The target is a DUF6228 family protein from Pseudomonadaceae.

Target sequence (residues written without a prefix): MFAIHSTESGNTLIFDDVQGDYFSVCFSSSAQSVKREVWAYTDAYGLANLFEYLASHELPWQTSEKWESIEGEFMLEATCNYRGIVNFKVSISNLGITEPWKFEGNICTELGQLPALAKSARQFFGVSAG

Starting antibody Fv (heavy chain H: and light chain L:, each numbered sequentially): VH: QVQLQESGPGLVKPSETLSLTCTVSGFSVSDYVSHWVRQAPGKGLEWLGVIGLNGRTNYNTPFTSRLTISVDTSKNQFSLKLSSVTAADTAVYYCARSLDHILDHWGQGTLVTVSS VL: EIVLTQSPDFQSVTPKEKVTITCRASQSVSKYLHWYQQKPDQSPKLLIKHATELVSGIPSRFSGSGSGTDFTLTINSLEAEDAATYYCQQQFNMPLTFGQGTKLEIK

Predicted starting complex, target first:
């Protein structure tokens, strides 16, 4: 399990249950929980690489950095303001069913938390202990 | 009505590049993942590769050096180029789409014969 | 890559019979196993998704079962129009792979 806990609220984003080219993602707040199976094919290490890249920044950055699944059911986008507050914008959807839905939410953390998140992401997304 | 249609030359000379286009209607190429699959005469199905909504491509191992898949969203089309063809590349070529991890619609198929 | 082995390769059947086709995966594919029907000179048509889910518009005589490594496609009362080649396909790990096919003929 790999989890992002908001520094601003009780919101969480939890990654779990890696099977083949798939993982499960769940966004949770006090009012709701949104869960989706995500197909990580073509870029199975992409989220781990994103967190490693974010953690390489000792200072706030100006760009938006993101990962998105090949079928668009999940997107994670990171921005950082001048005070070092990192915002993760989370999009989760199911568009291939009869009654499609979309969800968008946010989870904040701090620039100083990124090295720990990168380590946890690397351990979770199947980077072999070698 | 969801429809995919392959088009391109039916005959290609050895060592040249096979080029096909899939024109889609009833949906946008920007909303579905695009695949190419082929079937040699009398043989089974062979997945060639994919291009995702994020533009990422992946090709089946035998084709990694010869295959290019691309999308033209303005024309609602996606394409296949296979370089350095031989007689072993003679097959019916299908375009297909996927969403929710399933190849749910396929084109009619077009036979491409590689012959001198 | 994951190899899918179907059985039988060929079967001659009479209408109204129950037909069973098996697909064995070289490693677990969980539920990510799909079944297609291909009639002569036609493209493949999706019948069953995720091992057991009948696709909308497919006759209820078709059903799928199994998970992991062993899967079965069943036609409970075969009709003449069911003469075709049937393929299993996995999408658990890339590359996408298909079984070698099972050809059903009406006798």
């Amino acid at each position: 399990m790999f989890a992002i806990h908001s520094t601003e609220s009780g919101n969480t984003l939890i990654f779990d249950d890696v099977q083949g080219d798939y993982f499960s993602v769940c966004f949770s707040s006090s009012a709701q929980s949104v869960k989706r199976e995500v197909w990580a094919y073509t870029d199975a290490y992409g989220l781990a690489n994103l967190f490693e890249y974010l953690a390489s920044h000792e200072l706030p950055w100006q760009t938006s950095e993101k990962w998105e699944s090949i079928e668009g059911e999940f997107m994670l986008e990171a921005t950082c303001n001048y005070r070092g507050i990192v915002n993760f914008k989370v999009s989760i959807s199911n568009l291939g069913i009869t009654e499609p839905w979309k969800f968008e939410g946010n989870i904040c953390t701090e620039l100083g938390q990124l090295p720990a998140l990168a380590k946890s992401a690397r351990q979770f997304f199947g980077v072999s202990a070698g | 009505q969801v429809q995919l249609q392959e088009s391109g030359p039916g005959l290609v000379k050895p060592s040249e590049t096979l080029s096909l286009t899939c024109t889609v209607s009833g949906f946008s190429v920007s909303d579905y993942v695009s695949h190419w699959v082929r079937q040699a005469p009398g043989k089974g199905l062979e997945w060639l590769g994919v291009i995702g909504l994020n533009g990422r491509t992946n090709y089946n191992t035998p084709f990694t050096s010869r295959l290019t898949i691309s999308v033209d969203t303005s024309k609602n089309q996606f394409s296949l180029k296979l370089s350095s063809v031989t007689a072993a590349d003679t097959a019916v070529y299908y375009c297909a789409r996927s969403l929710d991890h399933i190849l749910d619609h396929w084109g009619q198929g077009t036979l491409v014969t590689v012959s001198s | 890559e994951i190899v899918l082995t179907q059985s039988p390769d060929f079967q001659s059947v009479t209408p109204k019979e129950k037909v069973t086709i098996t697909c064995r995966a070289s490693q677990s594919v969980s539920k990510y196993l799909h079944w297609y029907q291909q009639k002569p000179d036609q493209s493949p048509k999706l019948l069953i998704k995720h091992a057991t889910e009948l696709v909308s518009g497919i006759p209820s005589r078709f059903s799928g079962s199994g998970s992991g490594t062993d899967f079965t496609l069943t036609i409970n009362s075969l009709e003449a129009e069911d003469a075709a080649t049937y393929y299993c396909q996995q999408q658990f790990n890339m590359p996408l792979t298909f079984g070698q096919g099972t050809k059903l003929e009406i006798k």

Every structure and binding outcome here comes from computation rather than experiment.

## Step 1: L:M94L

L:M94L, in CDR-L3, is predicted to reduce affinity. The methionine lies against W39 and Y41 while its backbone hydrogen-bonds to D21. Leucine keeps only the Y41 contact, and H:N58 also loses its hydrogen bond to Y41. The branched side chain may shift the backbone away from D21, a cost that new contacts elsewhere apparently do not repay. The starting design remains the baseline.

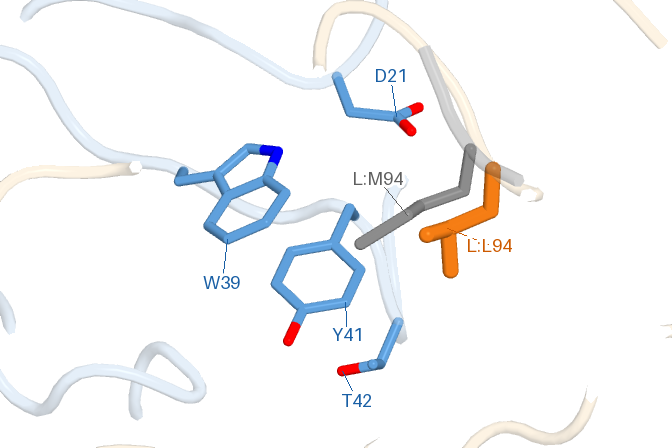
L:M94L with D21, W39, Y41 and T42, showing the old side chain in gray, the new one in orange and target residues in blue. Throughout, dashed lines are the polar contacts of just the one model drawn; the text follows the consensus of the predictions, so the two can differ.

## Step 2: L:Q91F and L:N93K

The change is L:Q91F with L:N93K, and the modelled hold on the target is looser. Phenylalanine preserves glutamine's backbone bond to Y22 and its packing against W39. Lysine touches D21 without asparagine's hydrogen bond, and H:V50 leaves I70. The lost bond or the ring's bulk could be responsible, and neither mutation is kept.

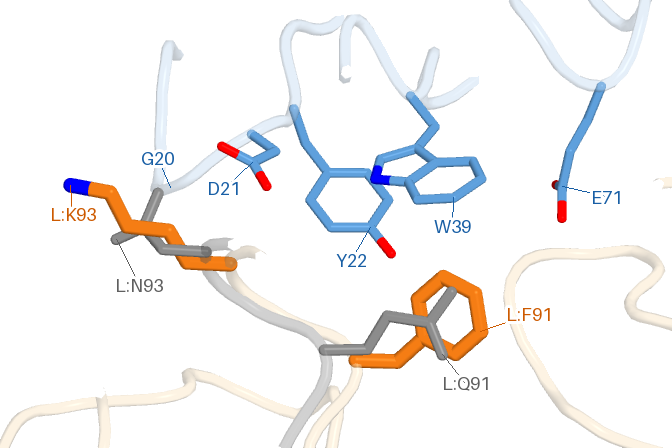
L:Q91F and L:N93K near D21, Y22 and W39.

## Step 3: H:H101W, L:S30M and L:F92N

For H:H101W, L:S30M and L:F92N, binding is expected to fall sharply. In the baseline, H:H101 of CDR-H3 nestles against Y22 and W39 and bonds to E71 through both backbone and side chain. L:F92 covers Q19 and G20, while L:S30 only grazes Q19. The mutant cannot be placed reliably on the target, so crowding by tryptophan is only a guess. The baseline stands.

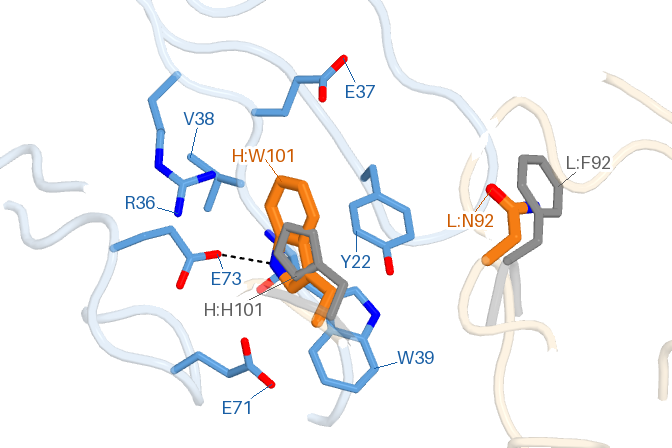
H:H101W and L:F92N with Y22, E37, W39 and E71.

## Step 4: H:S98D and L:Y32E

H:S98D with L:Y32E is predicted to reduce affinity greatly. The serine hydrogen-bonds to E71, and the tyrosine bonds to E37 while resting against Y22. No dependable complex emerges, but each mutation puts a carboxylate where a glutamate's partner was, making repulsion plausible. Both are dropped.

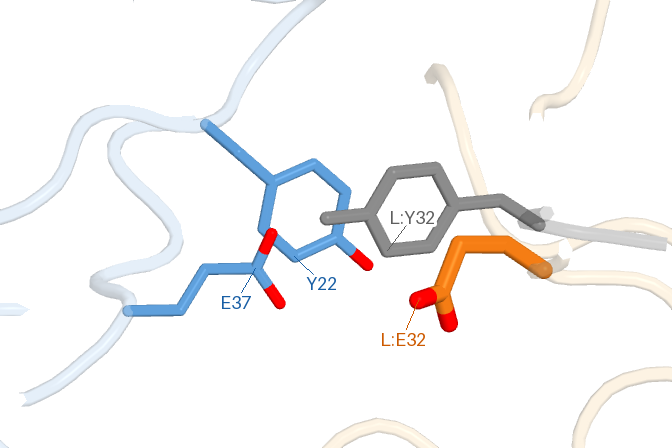
L:Y32E with Y22 and E37.

## Step 5: H:H101W and L:N93Y

With H:H101W and L:N93Y, the computed hold is far looser. The pair removes side chains that hydrogen-bond to E71 and D21, and the new binding geometry is uncertain. Suspicion falls on the tryptophan, shared with step 3, although neither step isolates it. The baseline is unchanged.

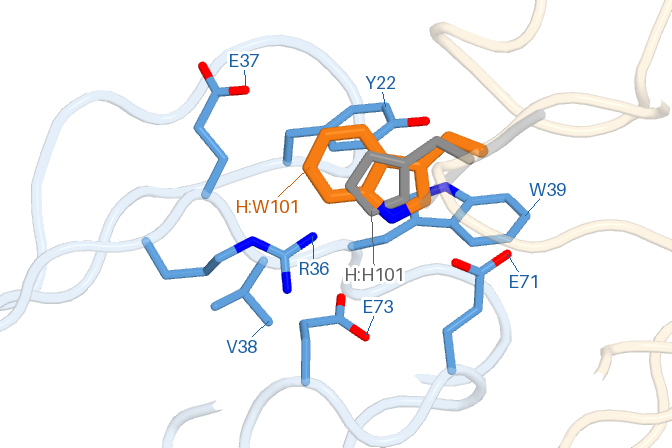
H:H101W with Y22, W39, E71 and E73.

## Step 6: H:V33I, H:R56F and L:F92L

For H:V33I, H:R56F and L:F92L, the model expects binding to fall. In the baseline, H:V33 contacts I70 and E71, H:R56 forms a salt bridge with D43, and L:F92 lies over Q19 and G20, pairing backbones with D21. Without a trustworthy mutant structure, the contacts cannot explain the loss. None is retained.

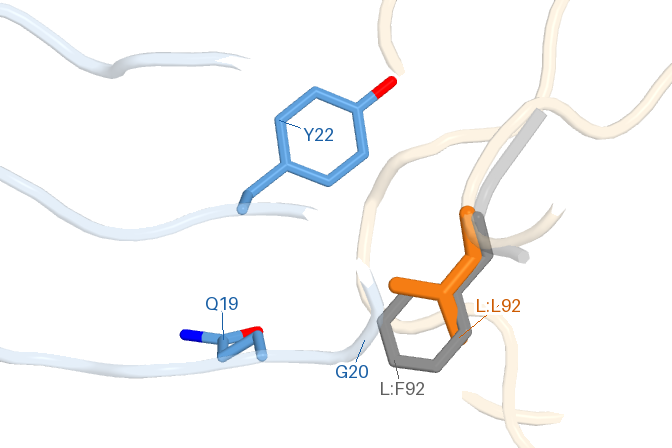
L:F92L with Q19, G20 and Y22.

## Step 7: H:V33I, H:R56I and L:M94S

H:V33I, H:R56I and L:M94S are together predicted to be about neutral for affinity. H:I33 packs much as valine does, while H:I56 gives up the D43 salt bridge. L:S94 loses W39 but adds a hydrogen bond to Y41 and, unlike leucine, keeps the backbone bond to D21. That bond may matter more than reaching W39, though gains and losses could simply cancel. The baseline stays.

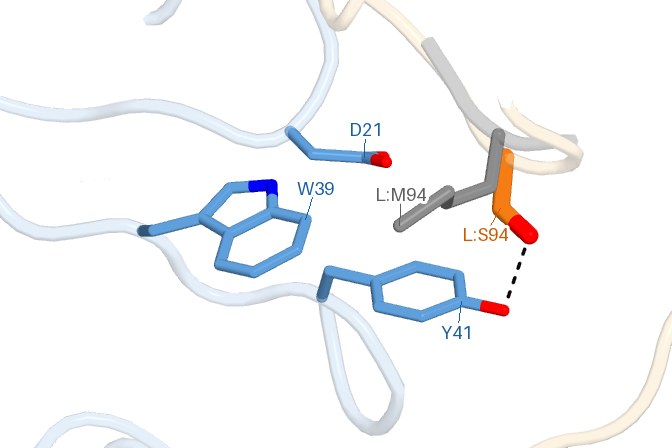
L:M94S with D21, W39 and Y41.

## Step 8: H:V33A and H:R56N

The change is H:V33A with H:R56N, and the modelled hold is tighter. Alanine in CDR-H1 largely withdraws from I70 and E71, and asparagine in CDR-H2 replaces the D43 salt bridge with a hydrogen bond. H:H35 now reaches W39, and H:H101 meets E37 and switches its side-chain bond from E71 to E73, while L:N93 loses its bond to D21. The smaller side chains may let the heavy chain settle differently, though neither can take sole credit. This becomes the baseline.

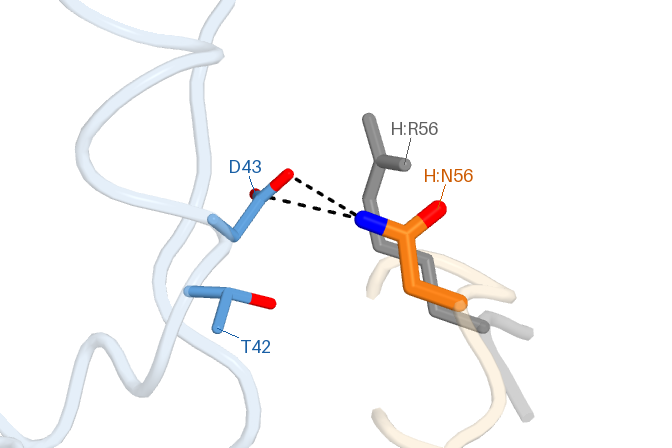
H:R56N beside T42 and D43.

## Step 9: H:D100R

For H:D100R, binding is expected to fall steeply. This CDR-H3 aspartate forms a salt bridge with R36, on a target strand, and arginine puts a positive charge there instead. It keeps the backbone bond to E71 and even adds a bond to N94 and packing against I97, so turning attraction into repulsion is the likely cause. Aspartate stays.

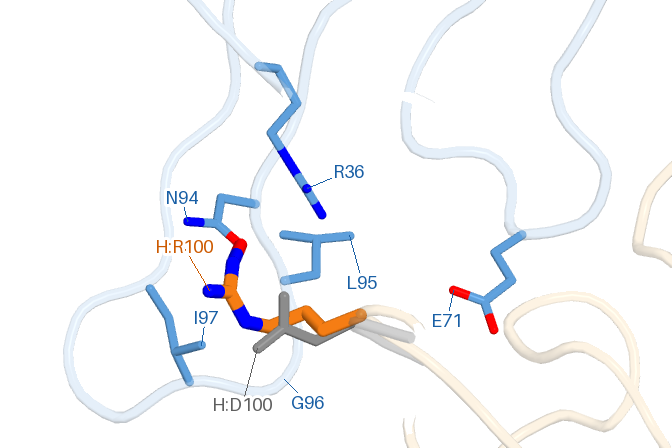
H:D100R with R36, E71, N94 and I97.

## Step 10: H:N58L, L:Y32L and L:Q91M

H:N58L, L:Y32L and L:Q91M leave predicted affinity about the same. H:L58 adds I70 to its Y41 contact, L:L32 keeps Y22 but cannot hydrogen-bond to E37, and L:M91 reproduces glutamine's contacts. Extra hydrophobic packing may offset the lost bond. The set is not carried forward.

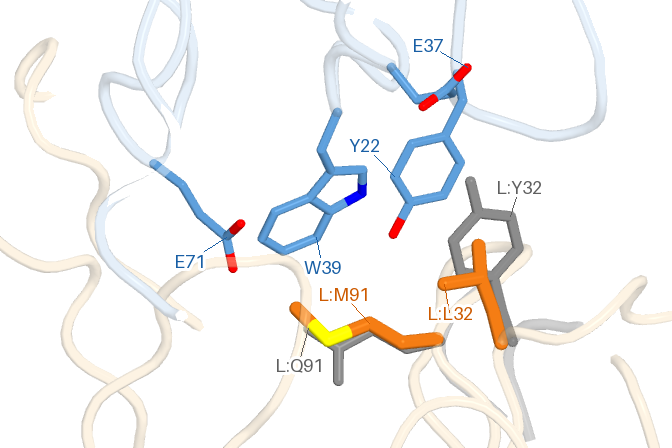
L:Q91M and L:Y32L with Y22, E37 and W39.

## Step 11: L:Q91V

With L:Q91V alone, the computed hold is neither appreciably tighter nor looser. Valine falls short of W39, but the bond to Y22 survives because it comes from the backbone. Packing against W39 from this position therefore seems dispensable. The baseline keeps glutamine.

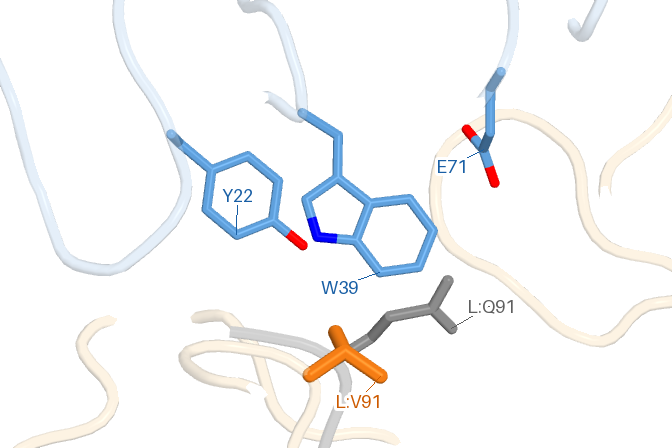
L:Q91V with Y22, W39 and E71.

## Step 12: H:L53Y

For H:L53Y, in CDR-H2, the model expects binding to rise. Tyrosine retains leucine's backbone pairing with I70 and its contact with E71, and extends over E68 and G72. Elsewhere, H:D100 gains a bond to N94 and L:L96 meets W39. The broad ring probably covers this acidic stretch better, helped by glycine's lack of a side chain. H:Y53 joins the baseline.

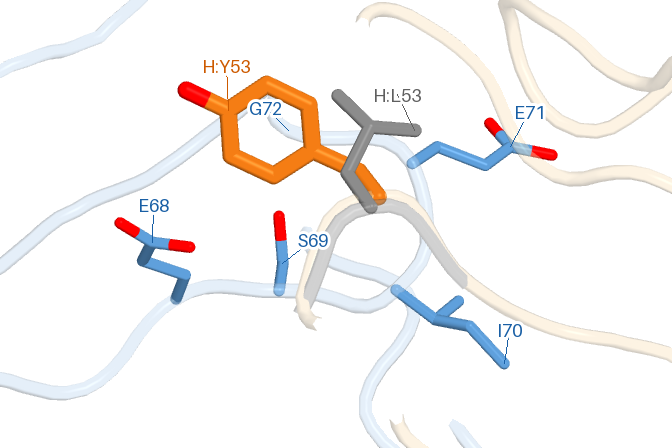
H:L53Y beside target residues E68 to G72.

## Step 13: H:I102A, L:Q91W and L:N93K

H:I102A, L:Q91W and L:N93K are predicted to reduce affinity. Their own contacts hardly change, but H:H35 and L:L96 both lose W39, and H:H101 loses a bond to the backbone of E37. As in step 2, a large ring replacing L:Q91 may displace its neighbours, although both steps also contain L:N93K. The set is discarded.

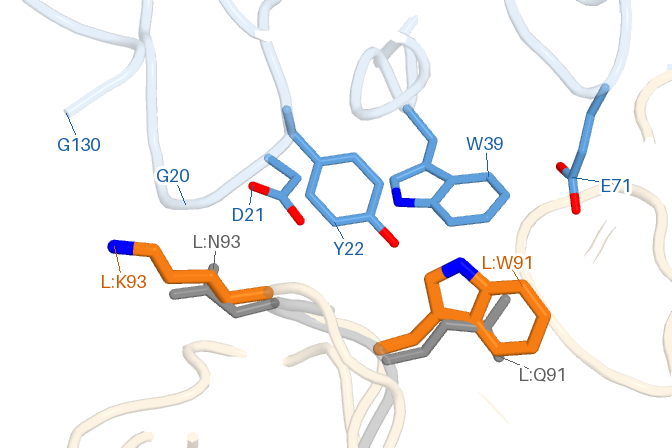
L:Q91W and L:N93K near D21, Y22 and W39.

## Step 14: H:L99V, L:N93K and L:M94F

The change is H:L99V, L:N93K and L:M94F, and the modelled hold is tighter. L:F94 trades W39 for T42 while keeping Y41 and the backbone bond to D21. L:K93 rests against G20 instead of D21, and H:V99 draws back from the target's L95 and G96. Both H:Y53 and H:N54 now hydrogen-bond to the E68 side chain. A better fit there and around Y41 may explain the gain, but no single mutation can claim it. All three enter the baseline.

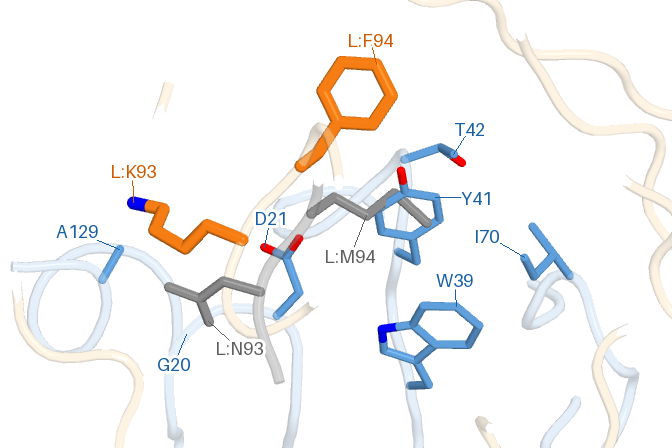
L:M94F and L:N93K with G20, D21, Y41 and T42.

## Step 15: H:Y53R, H:H101R and L:K93T

For H:Y53R, H:H101R and L:K93T, binding is expected to fall sharply. H:R53 forms a salt bridge with E68, and H:R101 another with E37. However, H:R101 also approaches the positive R36 and loses histidine's contacts with V38 and E73, while L:T93 lets go of G20. Repulsion and poorer fit probably outweigh the new ion pairs, and the set is dropped.

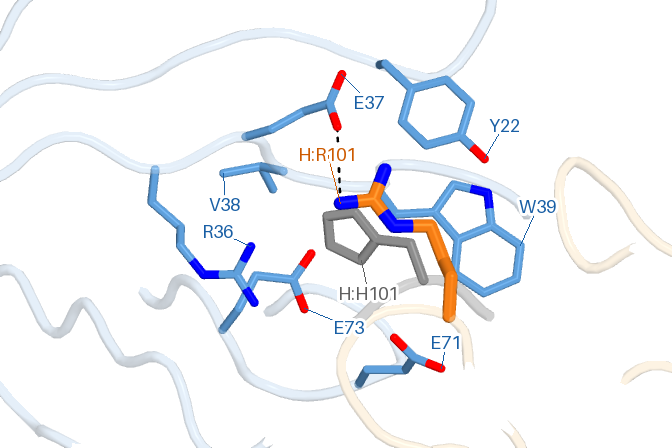
H:H101R with Y22, R36, E37, W39 and E73.

## What the predictions favor

The best design is that of step 14, carrying H:V33A, H:L53Y, H:R56N, H:L99V, L:N93K and L:M94F. It is predicted to bind far better than the start, with a confidently modelled interface.

Final sequence: VH: QVQLQESGPGLVKPSETLSLTCTVSGFSVSDYASHWVRQAPGKGLEWLGVIGYNGNTNYNTPFTSRLTISVDTSKNQFSLKLSSVTAADTAVYYCARSVDHILDHWGQGTLVTVSS VL: EIVLTQSPDFQSVTPKEKVTITCRASQSVSKYLHWYQQKPDQSPKLLIKHATELVSGIPSRFSGSGSGTDFTLTINSLEAEDAATYYCQQQFKFPLTFGQGTKLEIK

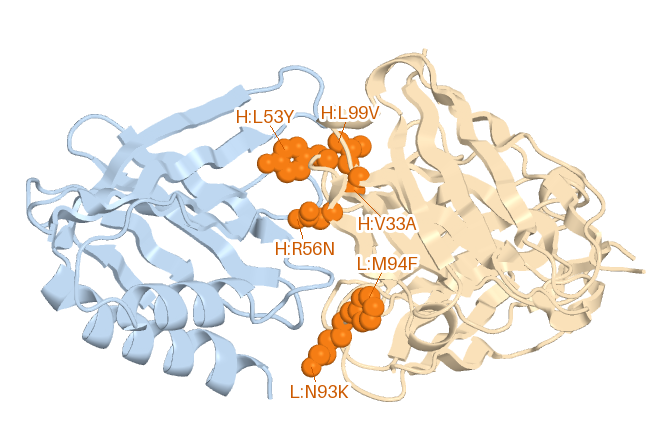
The final complex, with the target pale blue, the binder pale orange and the mutated side chains as orange spheres.

In CDR-H3, the predictions favor an acidic H:D100 opposite R36, a small hydrogen-bonding H:S98 at E71, and a compact H:H101 against Y22, W39 and E73. Around these they favor aromatic rings: H:Y53 along E68 to G72, L:Y32 at Y22 and E37, L:F92 over Q19 and G20, and L:F94 on Y41 and T42, though only the benefit of H:Y53 is isolated. Backbone bonds to I70 and D21 appear worth preserving, and the smaller H:A33 and H:N56 are favored as a pair.

L:Q91 tolerates valine, but the sets placing an aromatic ring there lower predicted binding, and every set replacing H:H101 with a larger residue lowers it sharply. Above all, the predictions argue against a positive charge beside R36, and probably against negative charges beside E37 and E71.